The target is glutaredoxin-1: MAQEFVNCKIQPGKVVVFIKPTCPYCQRTQEILRQLPFKPGLLEFVDITATNNTNEIQDYLQQLTGARTVPRVFIGKDCIGGCNDLITMQQNGKLMTRLKQIGALQ

The starting binder is a nanobody: DVQLVESGGGLVQAGGSLRLSCAASGFTFDDYAMYWGRQAPGKGREWVSGINFSGGLIAYASSVKGRFTISRDNAKNTLYLQMNNLKPEDTALYYCARSRGFGFSLLDLNYLHWGQGTQVTVSS

Modelled complex:
Amino acid sequence: MAQEFVNCKIQPGKVVVFIKPTCPYCQRTQEILRQLPFKPGLLEFVDITATNNTNEIQDYLQQLTGARTVPRVFIGKDCIGGCNDLITMQQNGKLMTRLKQIGALQ
Amino acid sequence: DVQLVESGGGLVQAGGSLRLSCAASGFTFDDYAMYWGRQAPGKGREWVSGINFSGGLIAYASSVKGRFTISRDNAKNTLYLQMNNLKPEDTALYYCARSRGFGFSLLDLNYLHWGQGTQVTVSS
């Protein structure tokens, strides 16, 4: 259930961020990414509290990525980390480059 | 060409410490997640630790957690593994590896670019 849920969301060419809506780091992550010209359907924020299995989802994220905390940011099928890692990637000038490389931007 | 060169292995007594280094060249080092793996005699290769592009996400195999510390210096294109409180069962050829893509995953390690390895031998 949780494994299938997470694995169905993460896809090549797409950015998926697992979030809790009340988390300030999740809100900041959304602000950063929503400013970018994503192709329709290639940026998705997944509220892990919207189901009854939040703990199981976080346990699987721990197994998959080494961290159960949100935001958990995936560019394609690979996790880059959380909010601070995204900010680092943006500050290094690499976020746009990587998003273009996977074909996610207009 | 991608080149990963491990160093810092050697013979050490149980309870001792070693620091492994992996010098990377031929790619943009801070674009990639990096890993350490090991292969004991007569066994398959196993992952030991991983670190994302920034150092903000780190993971360890349960057998080494609390004893080993992975780090990276992106300015020097170098990956490190500090190994403390070494045990005879840590004896292995240690390899560094680069992720195939730009991200970090613990469940898909079959596609990594691996180095040549550095031997660690822990005597009792």
């Amino acid at each position: 259930m949780a494994q299938e849920f997470v694995n169905c969301k993460i896809q090549p060419g797409k950015v998926v961020v697992f979030i809790k809506p009340t988390c300030p780091y999740c809100q900041r992550t959304q602000e950063i990414l929503r400013q970018l010209p994503f192709k329709p359907g290639l940026l998705e924020f997944v509220d892990i509290t919207a189901t009854n299995n939040t703990n199981e989802i976080q346990d699987y994220l721990q197994q998959l990525t080494g961290a159960r905390t949100v935001p958990r940011v995936f560019i394609g099928k690979d996790c880059i980390g959380g909010c601070n890692d995204l900010i680092t990637m943006q500050q290094n000038g690499k976020l746009m480059t990587r998003l273009k490389q996977i074909g996610a931007l207009q | 060409d991608v080149q990963l060169v491990e160093s810092g292995g050697g013979l050490v007594q149980a309870g001792g410490s070693l620091r492994l280094s992996c010098a990377a060249s031929g790619f943009t080092f801070d674009d990639y997640a990096m890993y350490w793996g090991r292969q004991a005699p007569g066994k398959g290769r196993e992952w030991v630790s991983g670190i994302n592009f920034s150092g903000g996400l780190i993971a360890y195999a349960s057998s080494v957690k609390g004893r080993f510390t992975i780090s990276r210096d992106n300015a020097k294109n170098t990956l490190y593994l500090q190994m403390n409180n070494l045990k005879p069962e840590d004896t292995a050829l240690y390899y560094c590896a680069r992720s195939r893509g730009f991200g970090f995953s613990l469940l898909d390690l079959n596609y990594l670019h691996w180095g040549q390895g550095t031997q660690v031998t822990v005597s009792s």

Numbering runs sequentially along each chain, with no antibody scheme. The site centres on the target's strand from D78 to G81, with helical residues Y60, L64 and T65 on one side and D85, T88, M89, K94 and R98 on the other. All structures and binding effects described here are computed, and none is measured.

In the starting binder, D30 and D31 of CDR1 form salt bridges with target K94. In CDR2, N52 and S54 hydrogen-bond to target D85, and F53 lies against target I80, D85 and M89. CDR3 spans the site from target R98 to Y60, pairing its backbone with that of target C79 and L64.

The first mutant combines R100->D and F102->G in CDR3. Predicted binding is stronger, so it becomes the parent, the design on which further swaps are made. R100 has no stable partner, whereas D100 hydrogen-bonds through its backbone to target R98. G102 gives up the phenylalanine's packing against that arginine and only grazes target I80 and M89. Elsewhere, binder L57 settles against target C79 and G81, and binder S105 bonds to target D78, although some contacts with target D85 and T65 are lost. Trading a positive charge for a negative one near an arginine plausibly helps, but neither swap can be credited alone.

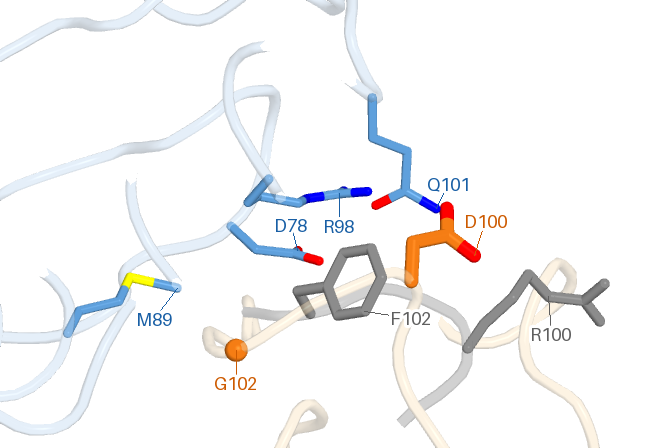
R100->D and F102->G near target D78, M89 and R98, with old side chains gray, new ones orange and target residues blue. These views use one predicted model apiece and draw its polar contacts as dashes; some don't hold up in repeat predictions, and the text doesn't count them.

With N52->S in CDR2 and L107->R in CDR3, the design ranks far worse. In the parent, N52 bonds to both target D85 and the backbone of target I80, while L107 rests on target L64. The mutant has no reliable bound structure, so the reasons are inferred: serine may be too short to bridge those partners, and arginine brings charge to a hydrophobic patch.

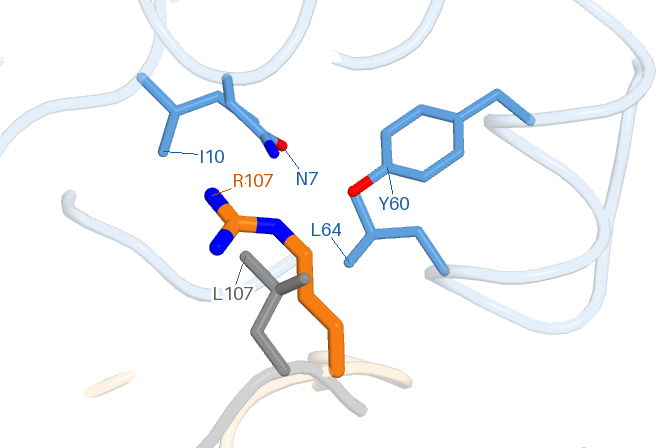
L107->R, overlaid on the parent's pose, with target N7, I10, Y60 and L64.

The CDR3 swaps S99->T and L106->D are predicted to be very harmful. S99 only brushes target D78, but L106 holds target L64 through both side-chain packing and a backbone hydrogen bond. No convincing complex emerges. The cost of putting a carboxylate against a leucine is the likelier cause, though the threonine is not tested separately.

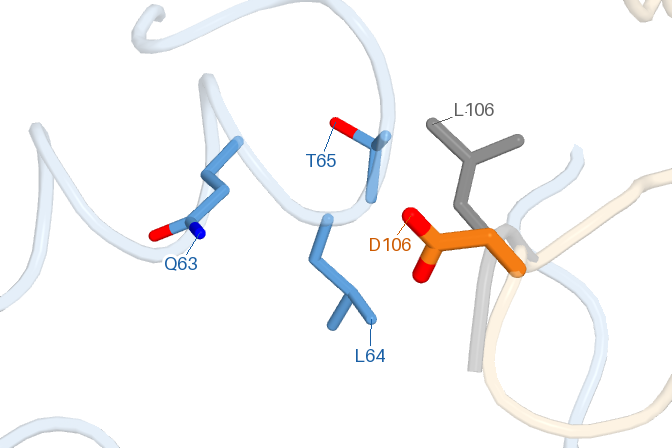
L106->D beside target Q63, L64 and T65.

Pairing S105->L with L107->Y, also in CDR3, makes predicted binding much weaker. S105's backbone hydrogen bond to target D78 gives way to leucine packing on target L64, which Y107 also touches, as L107 does in the parent. Binder D100 loses its bond to target R98, while binder F53 and S54 regain contact with target D85. Two enlarged side chains sharing one leucine may pull the loop off its polar anchors.

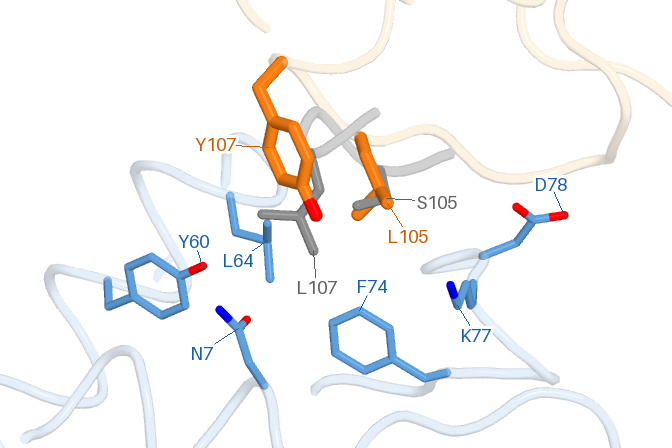
S105->L and L107->Y among target Y60, L64, F74, K77 and D78.

D30->K in CDR1 with G102->A in CDR3 is predicted to be harmless, ranking about level with the parent, which is kept. Position 30 loses its salt bridge to target K94, but binder D31 now packs against that lysine, and A102 reaches target M89. Either the salt bridge is dispensable or the new packing offsets its loss.

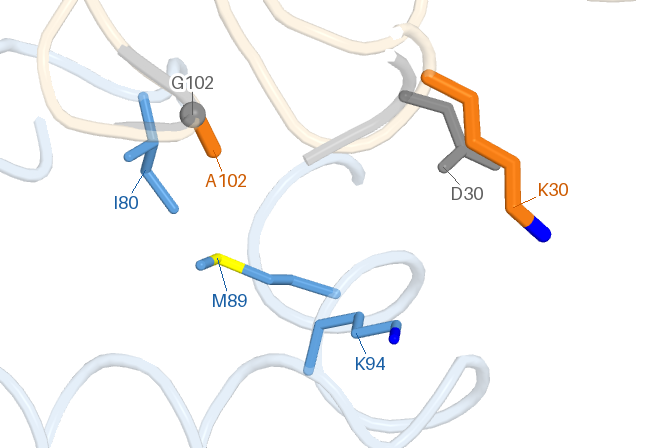
D30->K and G102->A with target I80, M89 and K94.

The single CDR2 swap F53->H has a strongly negative predicted effect. The parent's phenyl ring sits on target T88 and M89, and with histidine the binder cannot be placed with confidence. This helical surface appears to want a large nonpolar ring, for which the smaller, more polar imidazole is a poor substitute.

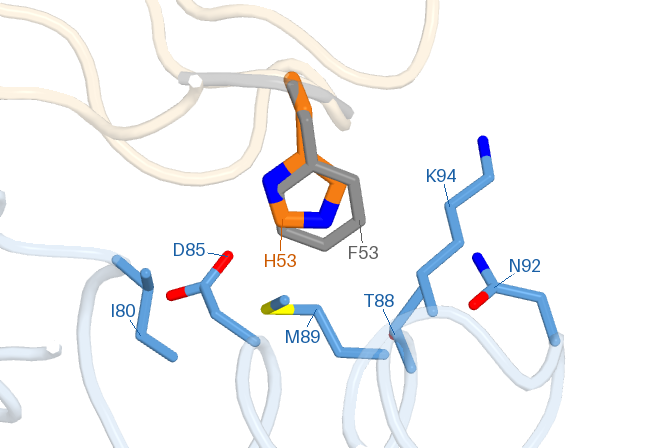
F53->H facing target I80, D85, T88, M89 and K94.

G56->A, alone in CDR2, ranks far worse. The glycine makes only glancing contact with target D85, yet adding a methyl group leaves the binding mode uncertain. The contacts do not explain this. The turn may need a backbone conformation that glycine adopts more easily than other residues.

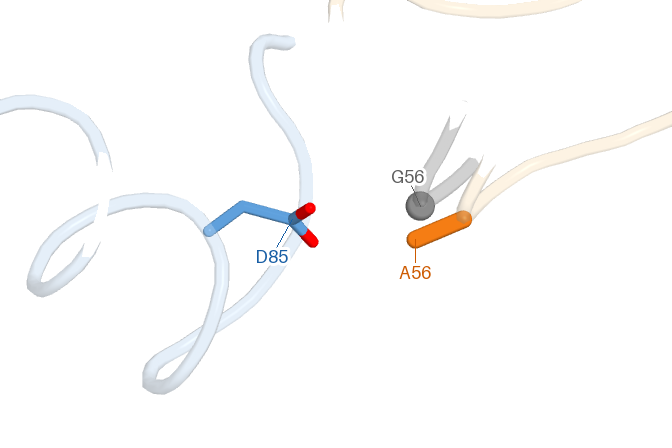
G56->A next to target D85.

Predicted binding is much weaker when A59->Q in CDR2 accompanies F104->H in CDR3. A59 skims target T65 and G66, while F104 lies on target T65 and pairs its backbone with target C79. The mutant's placement is unreliable. Histidine could in principle keep the backbone bond, which points to poorer packing at 104, crowding by the longer glutamine, or both.

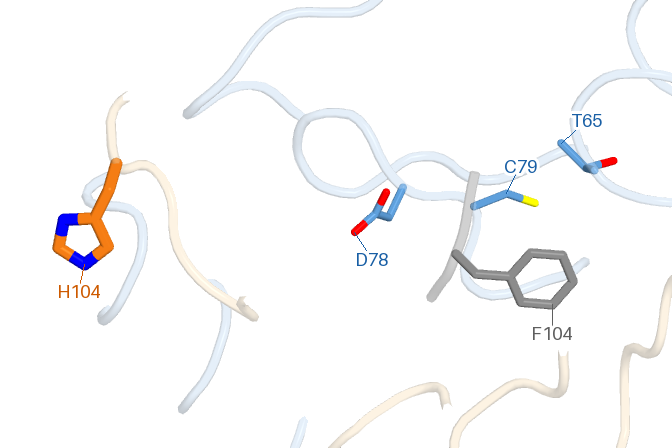
F104->H, overlaid on the parent's pose, with target T65, D78 and C79.

The CDR2 swap L57->S is predicted to be helpful, and this mutant becomes the parent, carrying D100 and G102 with it. Leucine's packing on target C79 and G81 is replaced by a serine hydrogen bond to target D85. Binder F53 also gains contact with target K94, and binder L107 with target I10. A small hydroxyl suits the nearby carboxylate, and the gains on both sides of the site suggest that shedding bulk lets the whole binder seat better.

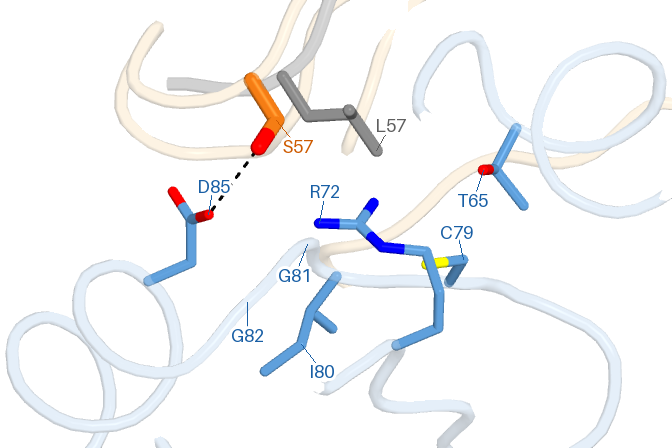
L57->S with target C79, I80, G81 and D85.

A mutant with G56->S in CDR2 and L107->I in CDR3 ranks far below the new parent. S56 turns a marginal contact with target D85 into a hydrogen bond, but binder N52 and S57 both lose theirs to that aspartate. I107 keeps target L64 and lets go of target I10. Binder F53 slips off target K94 as binder D31 packs against it, and binder D108 gains a salt bridge to target K77. The new contacts apparently do not repay those displaced.

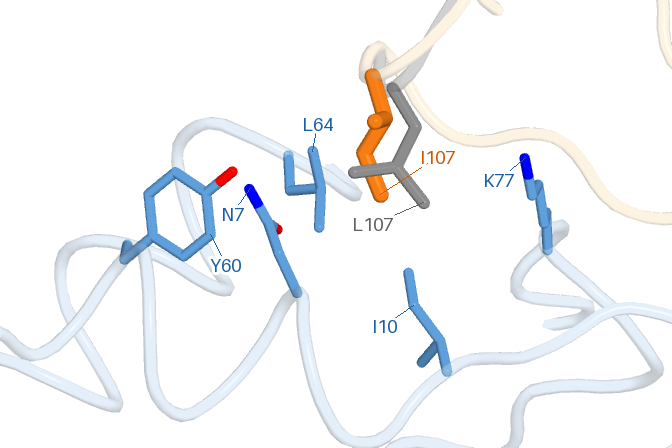
L107->I with target N7, I10, Y60, L64 and K77.

For G101->F with G103->R in CDR3, the predicted effect is strongly negative. Both glycines lie lightly on the target, G101 by its D78 and R98, and G103 along its strand from D78 to I80. The mutant finds no dependable pose, probably because large side chains keep this stretch of loop from lying close.

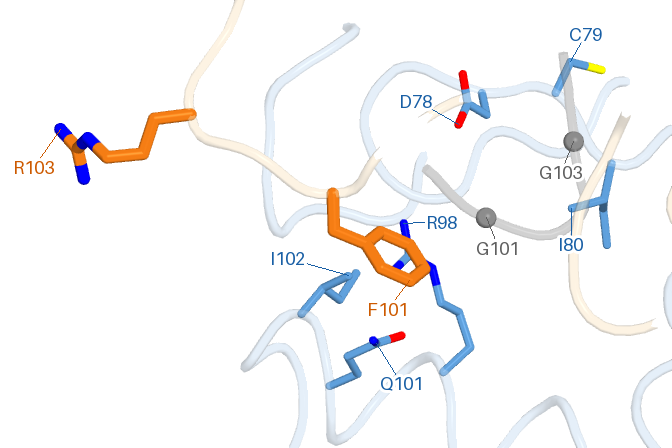
G101->F and G103->R, overlaid on the parent's pose, with target D78, C79, I80 and R98.

Introducing D30->R in CDR1 and F104->R in CDR3 weakens predicted binding greatly. The swaps remove an acid that pairs with target K94 and the ring that covers target T65, and the resulting complex is poorly defined. Since lysine at 30 is tolerated in an earlier mutant, suspicion falls mainly on position 104.

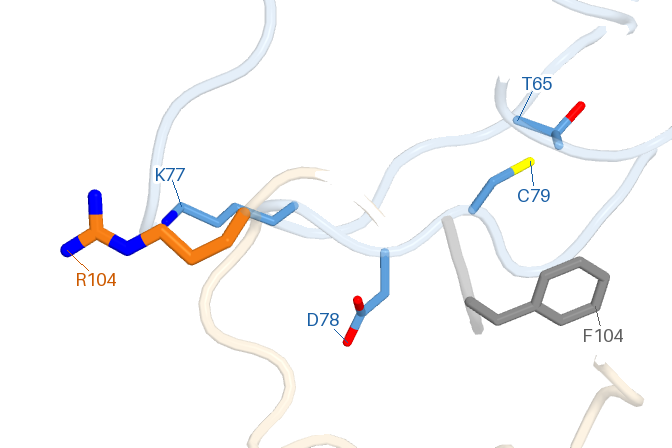
F104->R, overlaid on the parent's pose, with target T65, K77, D78 and C79.

Together, G103->N and S105->G in CDR3 are predicted to be very harmful. In this parent, G103 runs beside the target strand and S105 hydrogen-bonds to the backbone of target K77. There is no trustworthy mutant structure to inspect, but asparagine may crowd the strand, while glycine removes a hydroxyl and may loosen the loop.

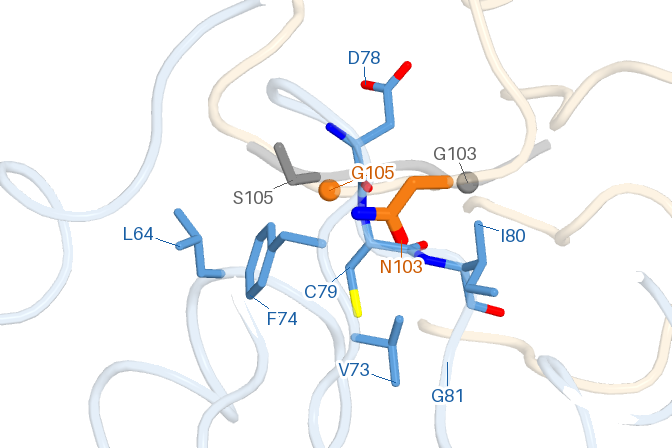
G103->N and S105->G, overlaid on the parent's pose, with target L64, F74, D78, C79 and I80.

On its own, G103->F ranks far worse. Replacing a glycine that hardly touches target D78, C79 and I80 is enough to lose a well-defined complex. Its value probably lies in its small size or backbone freedom, which would let the neighbouring binder F104 pair with the strand.

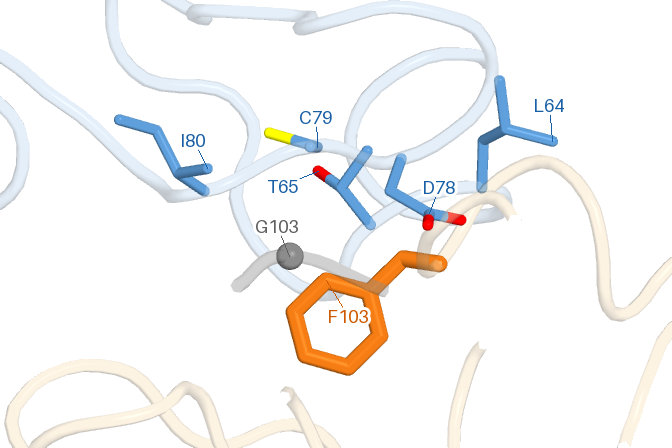
G103->F, overlaid on the parent's pose, with target T65, D78, C79 and I80.

The CDR2 pair F53->L and G56->A gives much weaker predicted binding. The parent's F53 covers target T88, M89 and K94, with G56 close to target D85, and the mutant cannot be positioned reliably. Leucine may cover that surface less well, but G56->A alone has a similar outcome in the previous parent, so little can be concluded about the leucine.

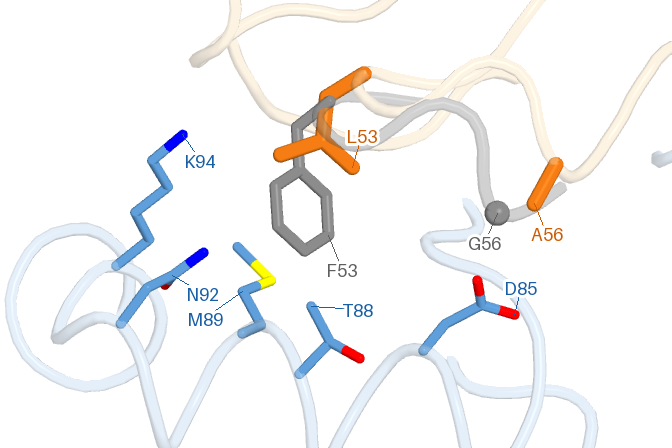
F53->L and G56->A near target D85, T88, M89 and K94.

With G102->M and F104->Y in CDR3, the mutant ranks worse. Where glycine just brushes target I80, M102 packs against target M89, K94 and R98. Y104 keeps the phenylalanine's contacts and adds a hydrogen bond to the backbone of target T65. However, binder D100, S105 and L107 lose their holds on target R98, K77 and I10, respectively. The local gains seem to come at the expense of the rest of the loop.

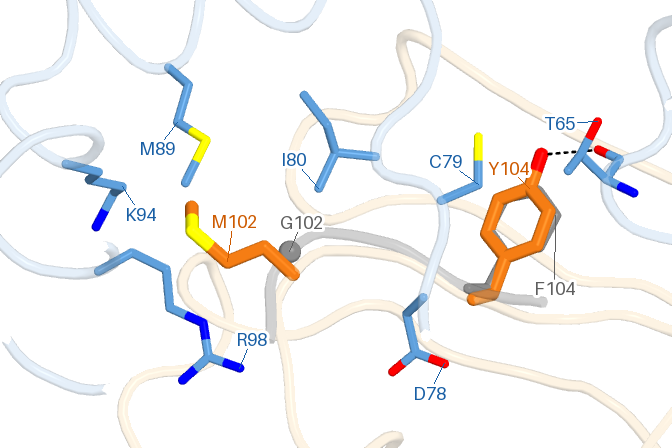
G102->M and F104->Y with target T65, C79, M89, K94 and R98.

The predicted effect of D31->Y in CDR1 plus G103->Y in CDR3 is strongly negative. The first removes an acid paired with target K94, the second puts a ring beside the target strand, and no credible pose results. Given the outcome of G103->F, tyrosine at 103 could account for it all, leaving the worth of D31 open.

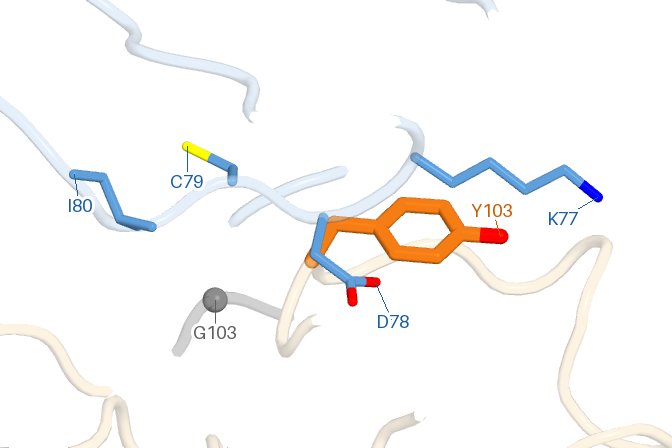
G103->Y, overlaid on the parent's pose, with target K77, D78, C79 and I80.

S54->K in CDR2 with F104->V in CDR3 is predicted to be very harmful. S54 sits at the fringe of target D85 and T88, and F104 engages target T65 and C79. Lysine might have paired with the aspartate, but the modelled complex is too uncertain to tell. It may be too long for the space, and valine may be too short to replace the ring.

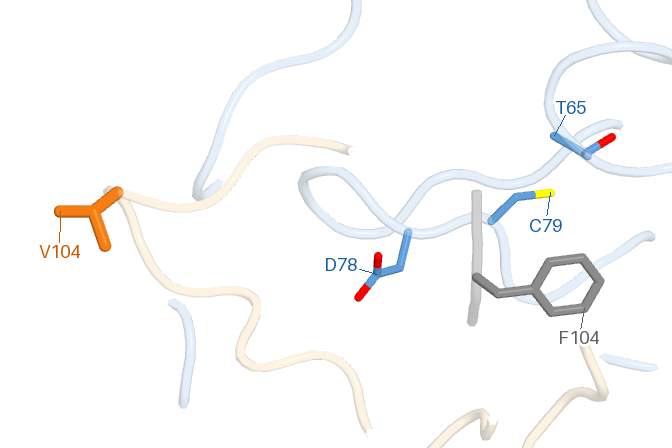
F104->V, overlaid on the parent's pose, with target T65, D78 and C79.

The best design carries R100->D, F102->G and L57->S. It ranks far better than the start, and its interface is predicted with confidence.

Its sequence is: DVQLVESGGGLVQAGGSLRLSCAASGFTFDDYAMYWGRQAPGKGREWVSGINFSGGSIAYASSVKGRFTISRDNAKNTLYLQMNNLKPEDTALYYCARSDGGGFSLLDLNYLHWGQGTQVTVSS

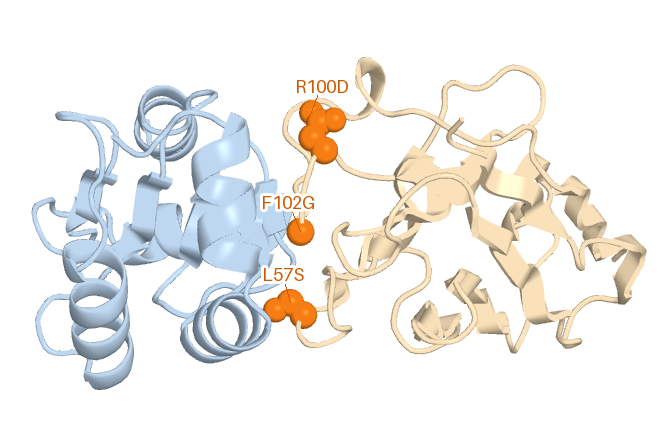
The whole final complex, with the target pale blue, the binder pale orange and the side chains that differ from the start as orange spheres.

The predictions favor a binder whose CDR3 lies close along the target strand, with backbone hydrogen bonds from F104 to target C79 and from L106 to target L64. Glycine at binder 103 has support from a single swap. Paired swaps suggest keeping phenylalanine at 104 for target T65, serine at 105 for the backbone of target K77, and leucines at 106 and 107 for the patch around target L64 and I10. Near target R98, they favor an acid at 100 together with a small residue at 102.

In CDR2, the predictions favor phenylalanine at 53 against target T88, M89 and K94, glycine at 56, and compact hydrogen-bond donors, N52 and S57, around target D85. The CDR1 acids complement target K94, though position 30 looks negotiable. The changes to avoid are side chains at binder 56 and 103, polar or charged replacements for the hydrophobic residues at 53, 104, 106 and 107, and swaps that win a local contact while displacing existing hydrogen bonds.